User: The target is holo-[acyl-carrier-protein] synthase from Bacillus anthracis, and the design is a 90-residue minibinder. Where do they meet?

Target: MIVGIGIDIIELNRIEKMLDGKLKFMERILTENERNVAKGLKGSRLTEFVAGRFAAKEAYSKAVGTGIGKEVSFLDIEVRNDDRGKPILITSTEHIVHLSISHSKEFAVAQVVLESSSS

Starting binder: NNFFSKYLSKELFYKALRIALTYRDEEWSEENIKEAIEFVYIITGVPYSIAKRAVELAVEYVEFVEEKGYNIYDLTQEQLDELLEEFKKQ

Here is the predicted structure of the unmutated complex.
Amino acid sequence: MIVGIGIDIIELNRIEKMLDGKLKFMERILTENERNVAKGLKGSRLTEFVAGRFAAKEAYSKAVGTGIGKEVSFLDIEVRNDDRGKPILITSTEHIVHLSISHSKEFAVAQVVLESSSS
Amino acid sequence: NNFFSKYLSKELFYKALRIALTYRDEEWSEENIKEAIEFVYIITGVPYSIAKRAVELAVEYVEFVEEKGYNIYDLTQEQLDELLEEFKKQ
Repeated sequence: MIVGIGIDIIELNRIEKMLDGKLKFMERILTENERNVAKGLKGSRLTEFVAGRFAAKEAYSKAVGTGIGKEVSFLDIEVRNDDRGKPILITSTEHIVHLSISHSKEFAVAQVVLESSSS
Repeated sequence: NNFFSKYLSKELFYKALRIALTYRDEEWSEENIKEAIEFVYIITGVPYSIAKRAVELAVEYVEFVEEKGYNIYDLTQEQLDELLEEFKKQ
């Protein structure tokens, strides 16, 4: 049973501005593991990576629908790639989380579907 | 009220709230509030004055909620909405 759906889209140039600034964006938004991956990225690849992670966490928050709770805090959500390179979202939920991330030259988009299991 | 319905959607308010709480360490500081305002401004693209007011109201809302003895992180969305309506009446 699907129990939540969320989508988020972000302009890459906004993330670029965040990364150029003094806002501690990466420390506030990305987990330590995600920041370690980001260290190996530069330029547009870094911007796309960070934008995708931000959009994924926003989409998850919308899918949960609670707004502020600890389970939707940026640092309590981590996106990793599985063995085939597919992004997966790791958090404390009991639901099955389906994630897809895509980007173009100007945008990143993420969609989250939450699925409950009868077992 | 008129301010929230005219200038500040509920969606923008809760986004500002989430970002403000992301930038708060143990307590509010002028610096972390300023950083939250810039974050909202850059990410949303709304006018700076709207981003600033959204974050300032979010800070006041957190203080209102916590003075009532709640932990804001434990509240459901329905409880947050109910307290927001009460906050707006001040």

Expert: The target's site includes a hydrophobic patch around Met18, Phe25 and Phe54, charged Arg28 and Glu58, and a loop running from Gly65 to Lys70. The binder faces it mainly with helices 2 and 3, while helix 5 meets that loop. All structures and binding changes here are computed predictions, not measurements. Each variant is compared with the reference, the best design so far.

User: K15R: keep or toss, binding-wise?

Expert: Either. Predicted binding is unaffected, so the reference stays. On binder helix 2, Lys15 forms a salt bridge with the target's Glu58. Arginine also reaches the target's Asp8 but lies near its positively charged Lys62, so attraction and repulsion may cancel.

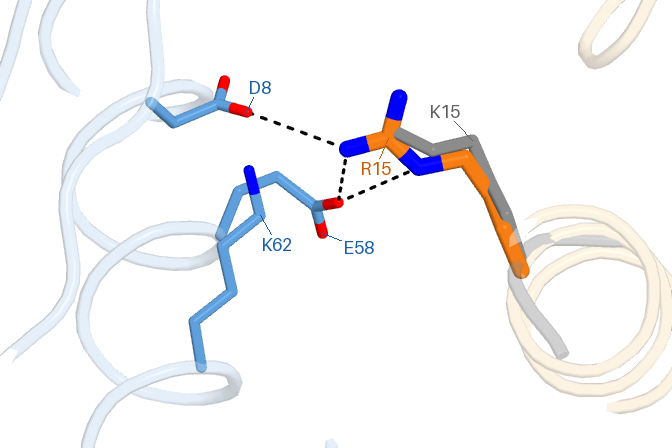
K15R with the old side chain in gray, the new one in orange, and target residues Asp8, Glu58 and Lys62 in blue. In every panel, a dashed line is a polar contact in that particular model; the discussion ignores those that don't recur across predictions.

User: If R18I+E38S were made, would you call the result a stronger or weaker binder?

Expert: Neither; it is predicted to be comparable, though in a different pose. The binder's Arg18 pairs with the target's Glu58, whereas isoleucine lies against target Met18, Leu23, Phe25 and Arg28. On binder helix 3, Ser38 gives up glutamate's contact with target Leu23. New hydrophobic packing may offset the lost salt bridge.

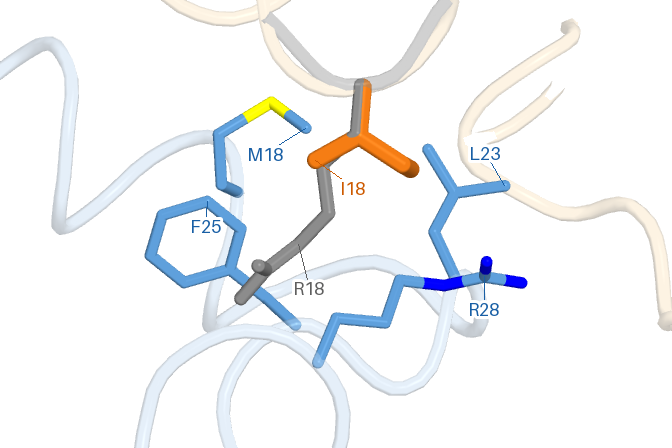
R18I, with the old binder laid onto the new pose, beside target Met18, Leu23, Phe25 and Arg28.

User: Tag the Y14V+Q77E variant as better, worse or a tie.

Expert: A predicted tie. Binder position 14, on helix 2, only grazes the target loop as either tyrosine or valine. On helix 5, Gln77 rests against target Thr66, while glutamate just brushes Gly65 and Thr66. Neither original side chain seems essential in this reference.

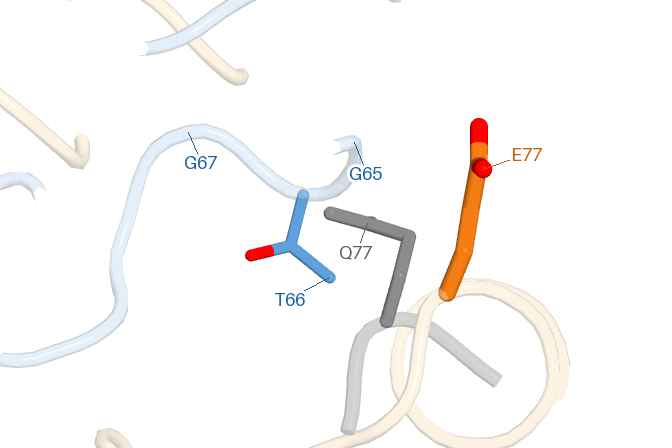
Q77E beside target Gly65, Thr66 and Gly67.

User: Assume S9T+Y23F were introduced. Is binding predicted to drop?

Expert: Yes, it is predicted to drop. Binder loop position 9 has no steady target contact either way. Tyr23, on helix 2, hydrogen-bonds to the backbone of target Leu23; phenylalanine lacks the hydroxyl and settles against target Phe25 and Arg28. The binder's Arg18 also loses contacts with target Val72 and Phe74. Neither mutation can be blamed individually.

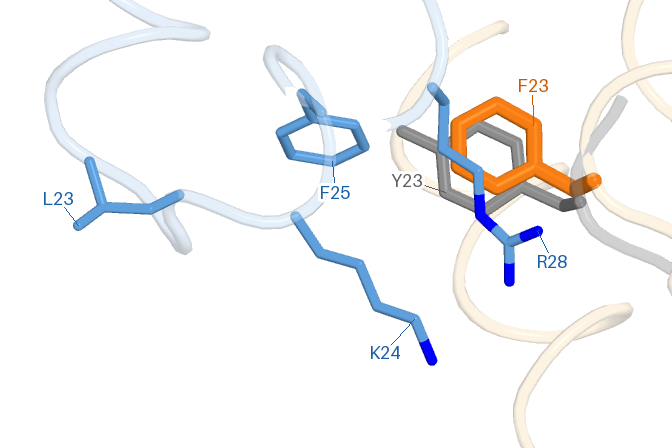
Y23F beside target Leu23, Lys24, Phe25 and Arg28.

User: Does Y23E+D25R show enhanced predicted affinity over the reference?

Expert: No, it is predicted to be greatly diminished. Reversing the charge of the binder's loop residue Asp25 removes its salt bridge with target Arg28, and Arg25 hydrogen-bonds to target Ser73 instead. Binder Glu23 does pair with Arg28, but the aromatic ring is gone, the pose shifts, and binder Arg18 loses target Glu58. The new pairings apparently cannot cover those losses.

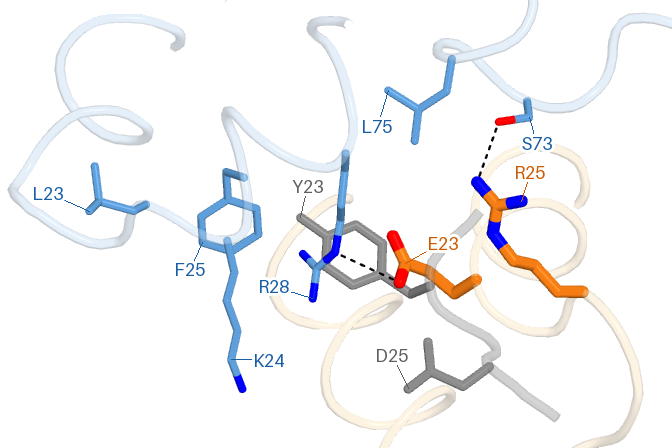
Y23E+D25R with target Leu23, Phe25, Arg28 and Ser73.

User: Keep or toss Y23F+I42H?

Expert: Either; modelled binding is about the same. Binder Phe23 again loses the hydrogen bond to target Leu23. On helix 3, His42 retains the backbone hydrogen bond to target Arg14 and the contact with Met18, but sheds isoleucine's packing against Arg14 and Lys17. The contacts do not explain why Y23F is tolerated in this pairing.

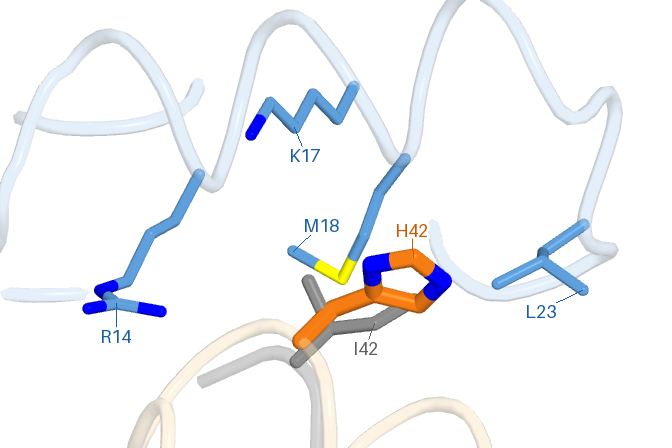
I42H beside target Arg14, Lys17, Met18 and Leu23.

User: Would E38M+T44D make a stronger or weaker binder?

Expert: Neither; expected binding is comparable. Both positions lie on binder helix 3. Methionine leans on target Leu23 as glutamate does, and position 44 only skims target Arg14 before and after, so the added negative charge yields no salt bridge.

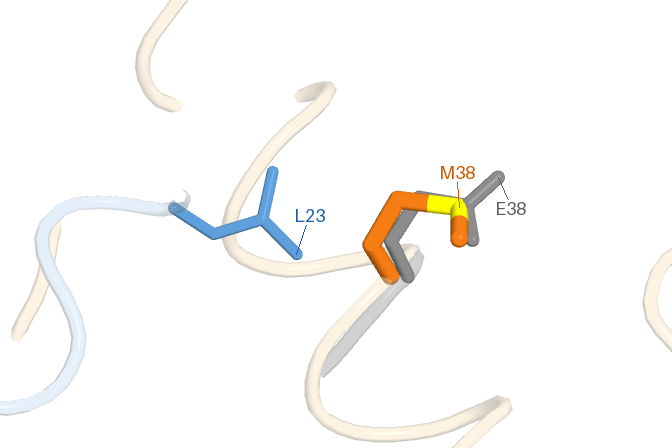
E38M beside target Leu23.

User: Better, worse or tie for E11D+T22A?

Expert: Better, by prediction, and it becomes the reference. On binder helix 2, Asp11 loses glutamate's faint contact with target Lys62. Ala22 still touches target Phe74 and exchanges threonine's packing against Arg28 for a backbone hydrogen bond to it. Binder Lys15 gains target Asp8, and binder Arg18 gains target Ser61 and Ile68. Smaller side chains may let the helix seat better, though the credit belongs to the pair.

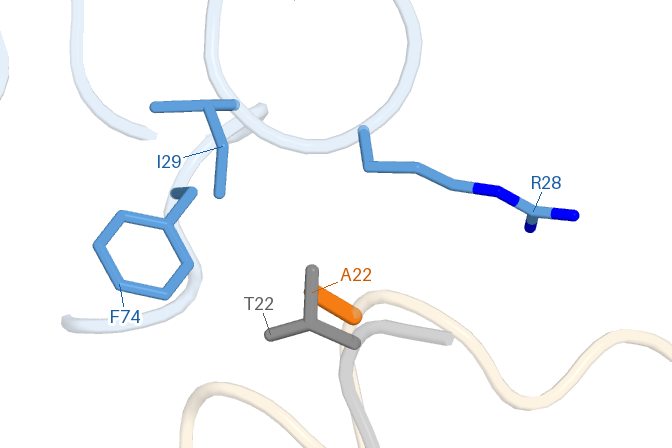
T22A beside target Arg28, Ile29 and Phe74.

User: Suppose I43A were introduced. Would predicted binding fall?

Expert: Yes, it is predicted to fall sharply. Ile43 on binder helix 3 nestles among the target's Ile10, Ile15, Met18 and Phe54. Alanine reaches only Phe54, probably leaving this hydrophobic pocket underfilled.

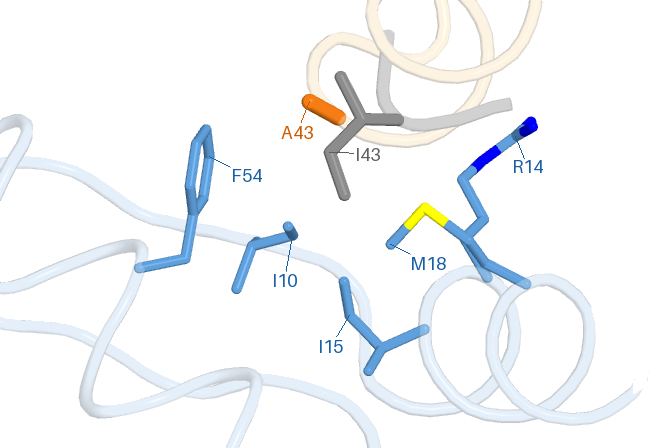
I43A among target Ile10, Ile15, Met18 and Phe54.

User: Does K15R enhance modelled affinity over the current reference?

Expert: Yes, modelled affinity is enhanced, and the mutation is carried forward. Binder Lys15 already bridges target Asp8 and Glu58 here; arginine keeps both and adds packing against Glu58, despite nearby Lys62. Binder Arg18 also gains a hydrogen bond to the backbone of target Thr66. The same mutation ties in the starting design, so its value appears to depend on E11D+T22A.

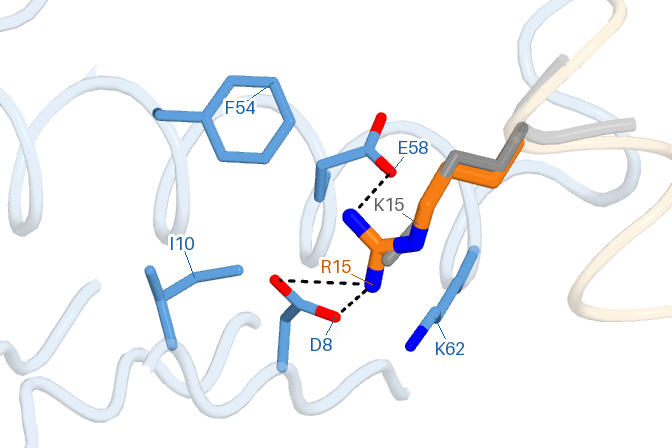
K15R with target Asp8, Ile10, Phe54, Glu58 and Lys62.

User: I43Q+L75N: keep or toss?

Expert: Either. Predicted binding holds level, and the reference stays. Binder Gln43 retains target Met18 and Phe54 while losing Ile10 and Ile15. Binder loop position 75 hardly meets the target either way. Set beside alanine, glutamine suggests that enough bulk at position 43 matters more than strict hydrophobicity.

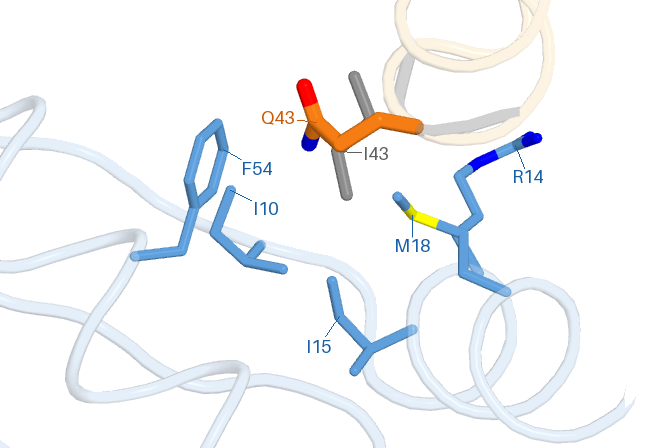
I43Q among target Ile10, Ile15, Met18 and Phe54.

User: With Q77N alone, is the binder stronger or weaker?

Expert: Weaker, as modelled. In this reference, binder Gln77 hydrogen-bonds to the target backbone at Thr66, Gly67 and Ile68, and to the Thr66 side chain. Asparagine, one carbon shorter, bonds to the backbone of target Ser61 and Val64 instead. Binder Tyr14, Leu17 and Arg18 also lose contacts with the target loop, suggesting a looser hold on it.

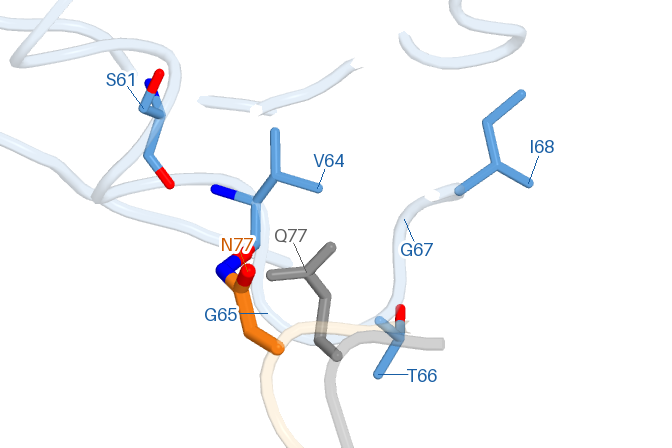
Q77N with target Ser61, Val64, Thr66, Gly67 and Ile68.

User: Which tag fits F39M: better, worse or tie?

Expert: Worse, by a large predicted margin. Phe39 on binder helix 3 sits among target Met18, Leu23, Phe25, Ile29 and Phe54. Methionine keeps all but Leu23, yet a flexible chain probably fills this space less well than a broad, rigid ring.

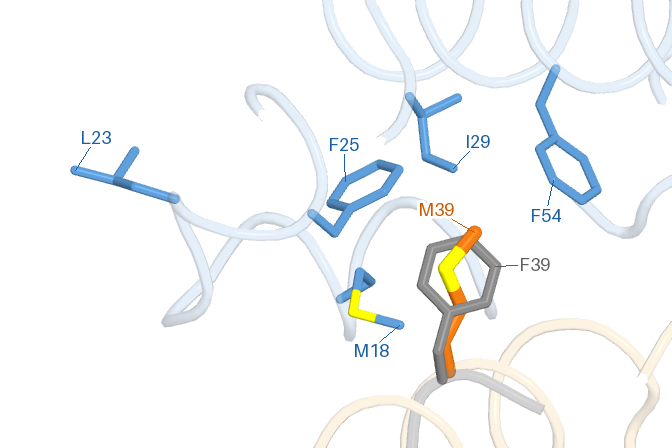
F39M among target Met18, Leu23, Phe25, Ile29 and Phe54.

User: Assume Q77N+L80A were introduced. Is binding predicted to drop?

Expert: No, it is predicted to rise, making this the reference. Binder Asn77 loses glutamine's bonds to target Gly67 and Ile68 but hydrogen-bonds to the Val64 backbone and to both backbone and side chain of Thr66. Nearby on helix 5, Ala80 keeps leucine's contact with target Thr66 and releases Ile68. Since Q77N alone does worse, shrinking position 80 may give asparagine room to sit well. L80A alone is untested.

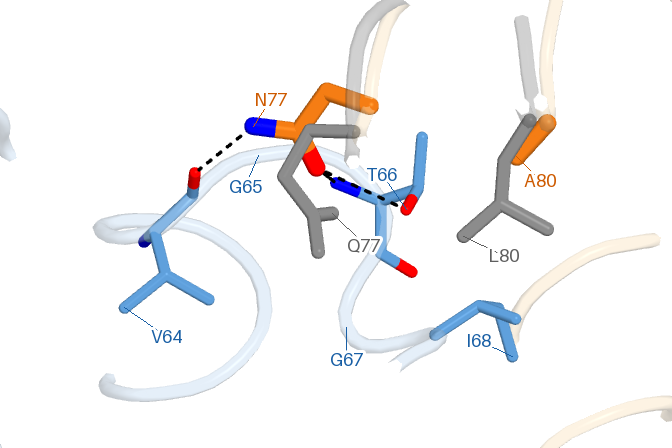
Q77N+L80A beside target Val64, Gly65, Thr66, Gly67 and Ile68.

User: Does F39M+Y73Q show enhanced computed affinity over that reference?

Expert: No, computed affinity is diminished. Binder loop position 73 keeps its backbone-to-backbone hydrogen bond with target Lys70, while binder Met39 again loses target Leu23. Given the result for F39M alone, the missing ring at position 39 is the likelier cause.

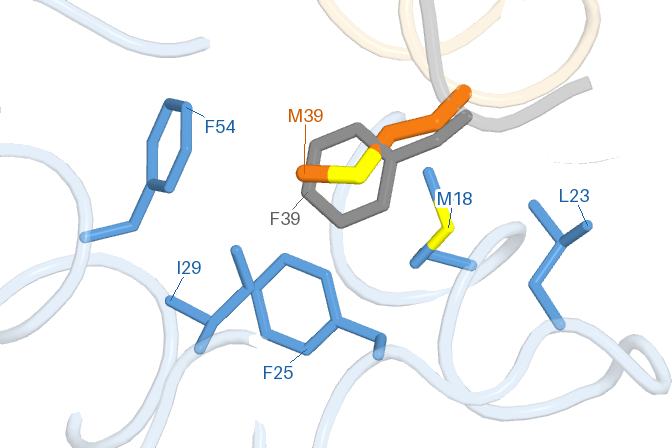
F39M with target Met18, Leu23, Phe25, Ile29 and Phe54.

User: Y23W+I42M: keep or toss, binding-wise?

Expert: Either; predicted binding is unaffected, so the reference stays. Binder Trp23 gives up tyrosine's hydrogen bonds and its contact with target Leu23, lying against Phe25, Arg28 and Ile29. Binder Met42 keeps target Lys17 and Met18 but loses Arg14. The larger ring's packing may balance those losses.

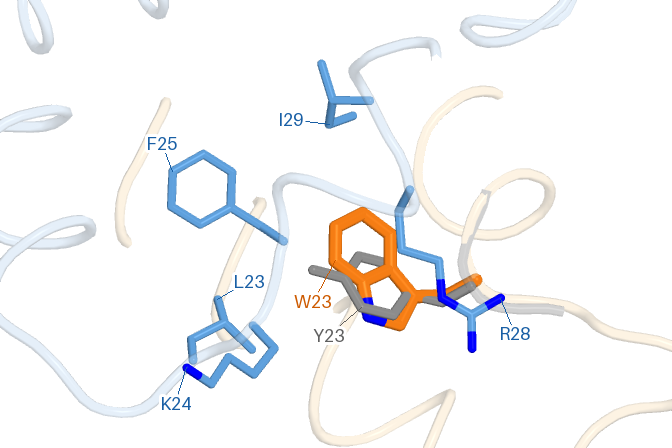
Y23W beside target Leu23, Phe25, Arg28 and Ile29.

User: Which design is best overall?

Expert: The one carrying E11D+K15R+T22A+Q77N+L80A. It is predicted to bind far better than the start, and its interface is modelled with confidence.

Final binder: NNFFSKYLSKDLFYRALRIALAYRDEEWSEENIKEAIEFVYIITGVPYSIAKRAVELAVEYVEFVEEKGYNIYDLTNEQADELLEEFKKQ

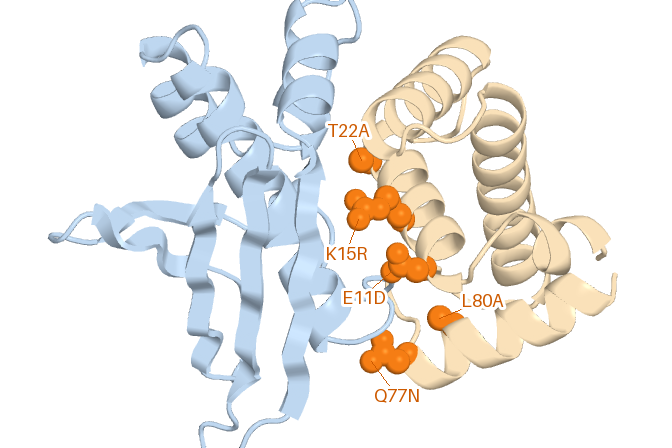
The whole final complex, with the target pale blue, the binder pale orange, and side chains that differ from the start as orange spheres.

User: What does this target want from a binder?

Expert: The predictions favor a well-filled hydrophobic patch around target Met18 and Phe54, with phenylalanine at binder position 39 and a side chain of about isoleucine's bulk at 43. Binder positions 38, 42 and 44 appear more forgiving.

On helix 2, they favor arginines at 15 and 18 facing target Glu58, together with the smaller Asp11 and Ala22. Near target Arg28, they favor an aromatic residue at binder position 23 and aspartate at 25. The target loop around Thr66 suits a hydrogen-bonding amide at binder position 77, best as asparagine paired with Ala80.

In the binder, they argue against methionine at 39, alanine at 43, the pairs Y23E+D25R and S9T+Y23F, and shortening Gln77 to asparagine while Leu80 remains.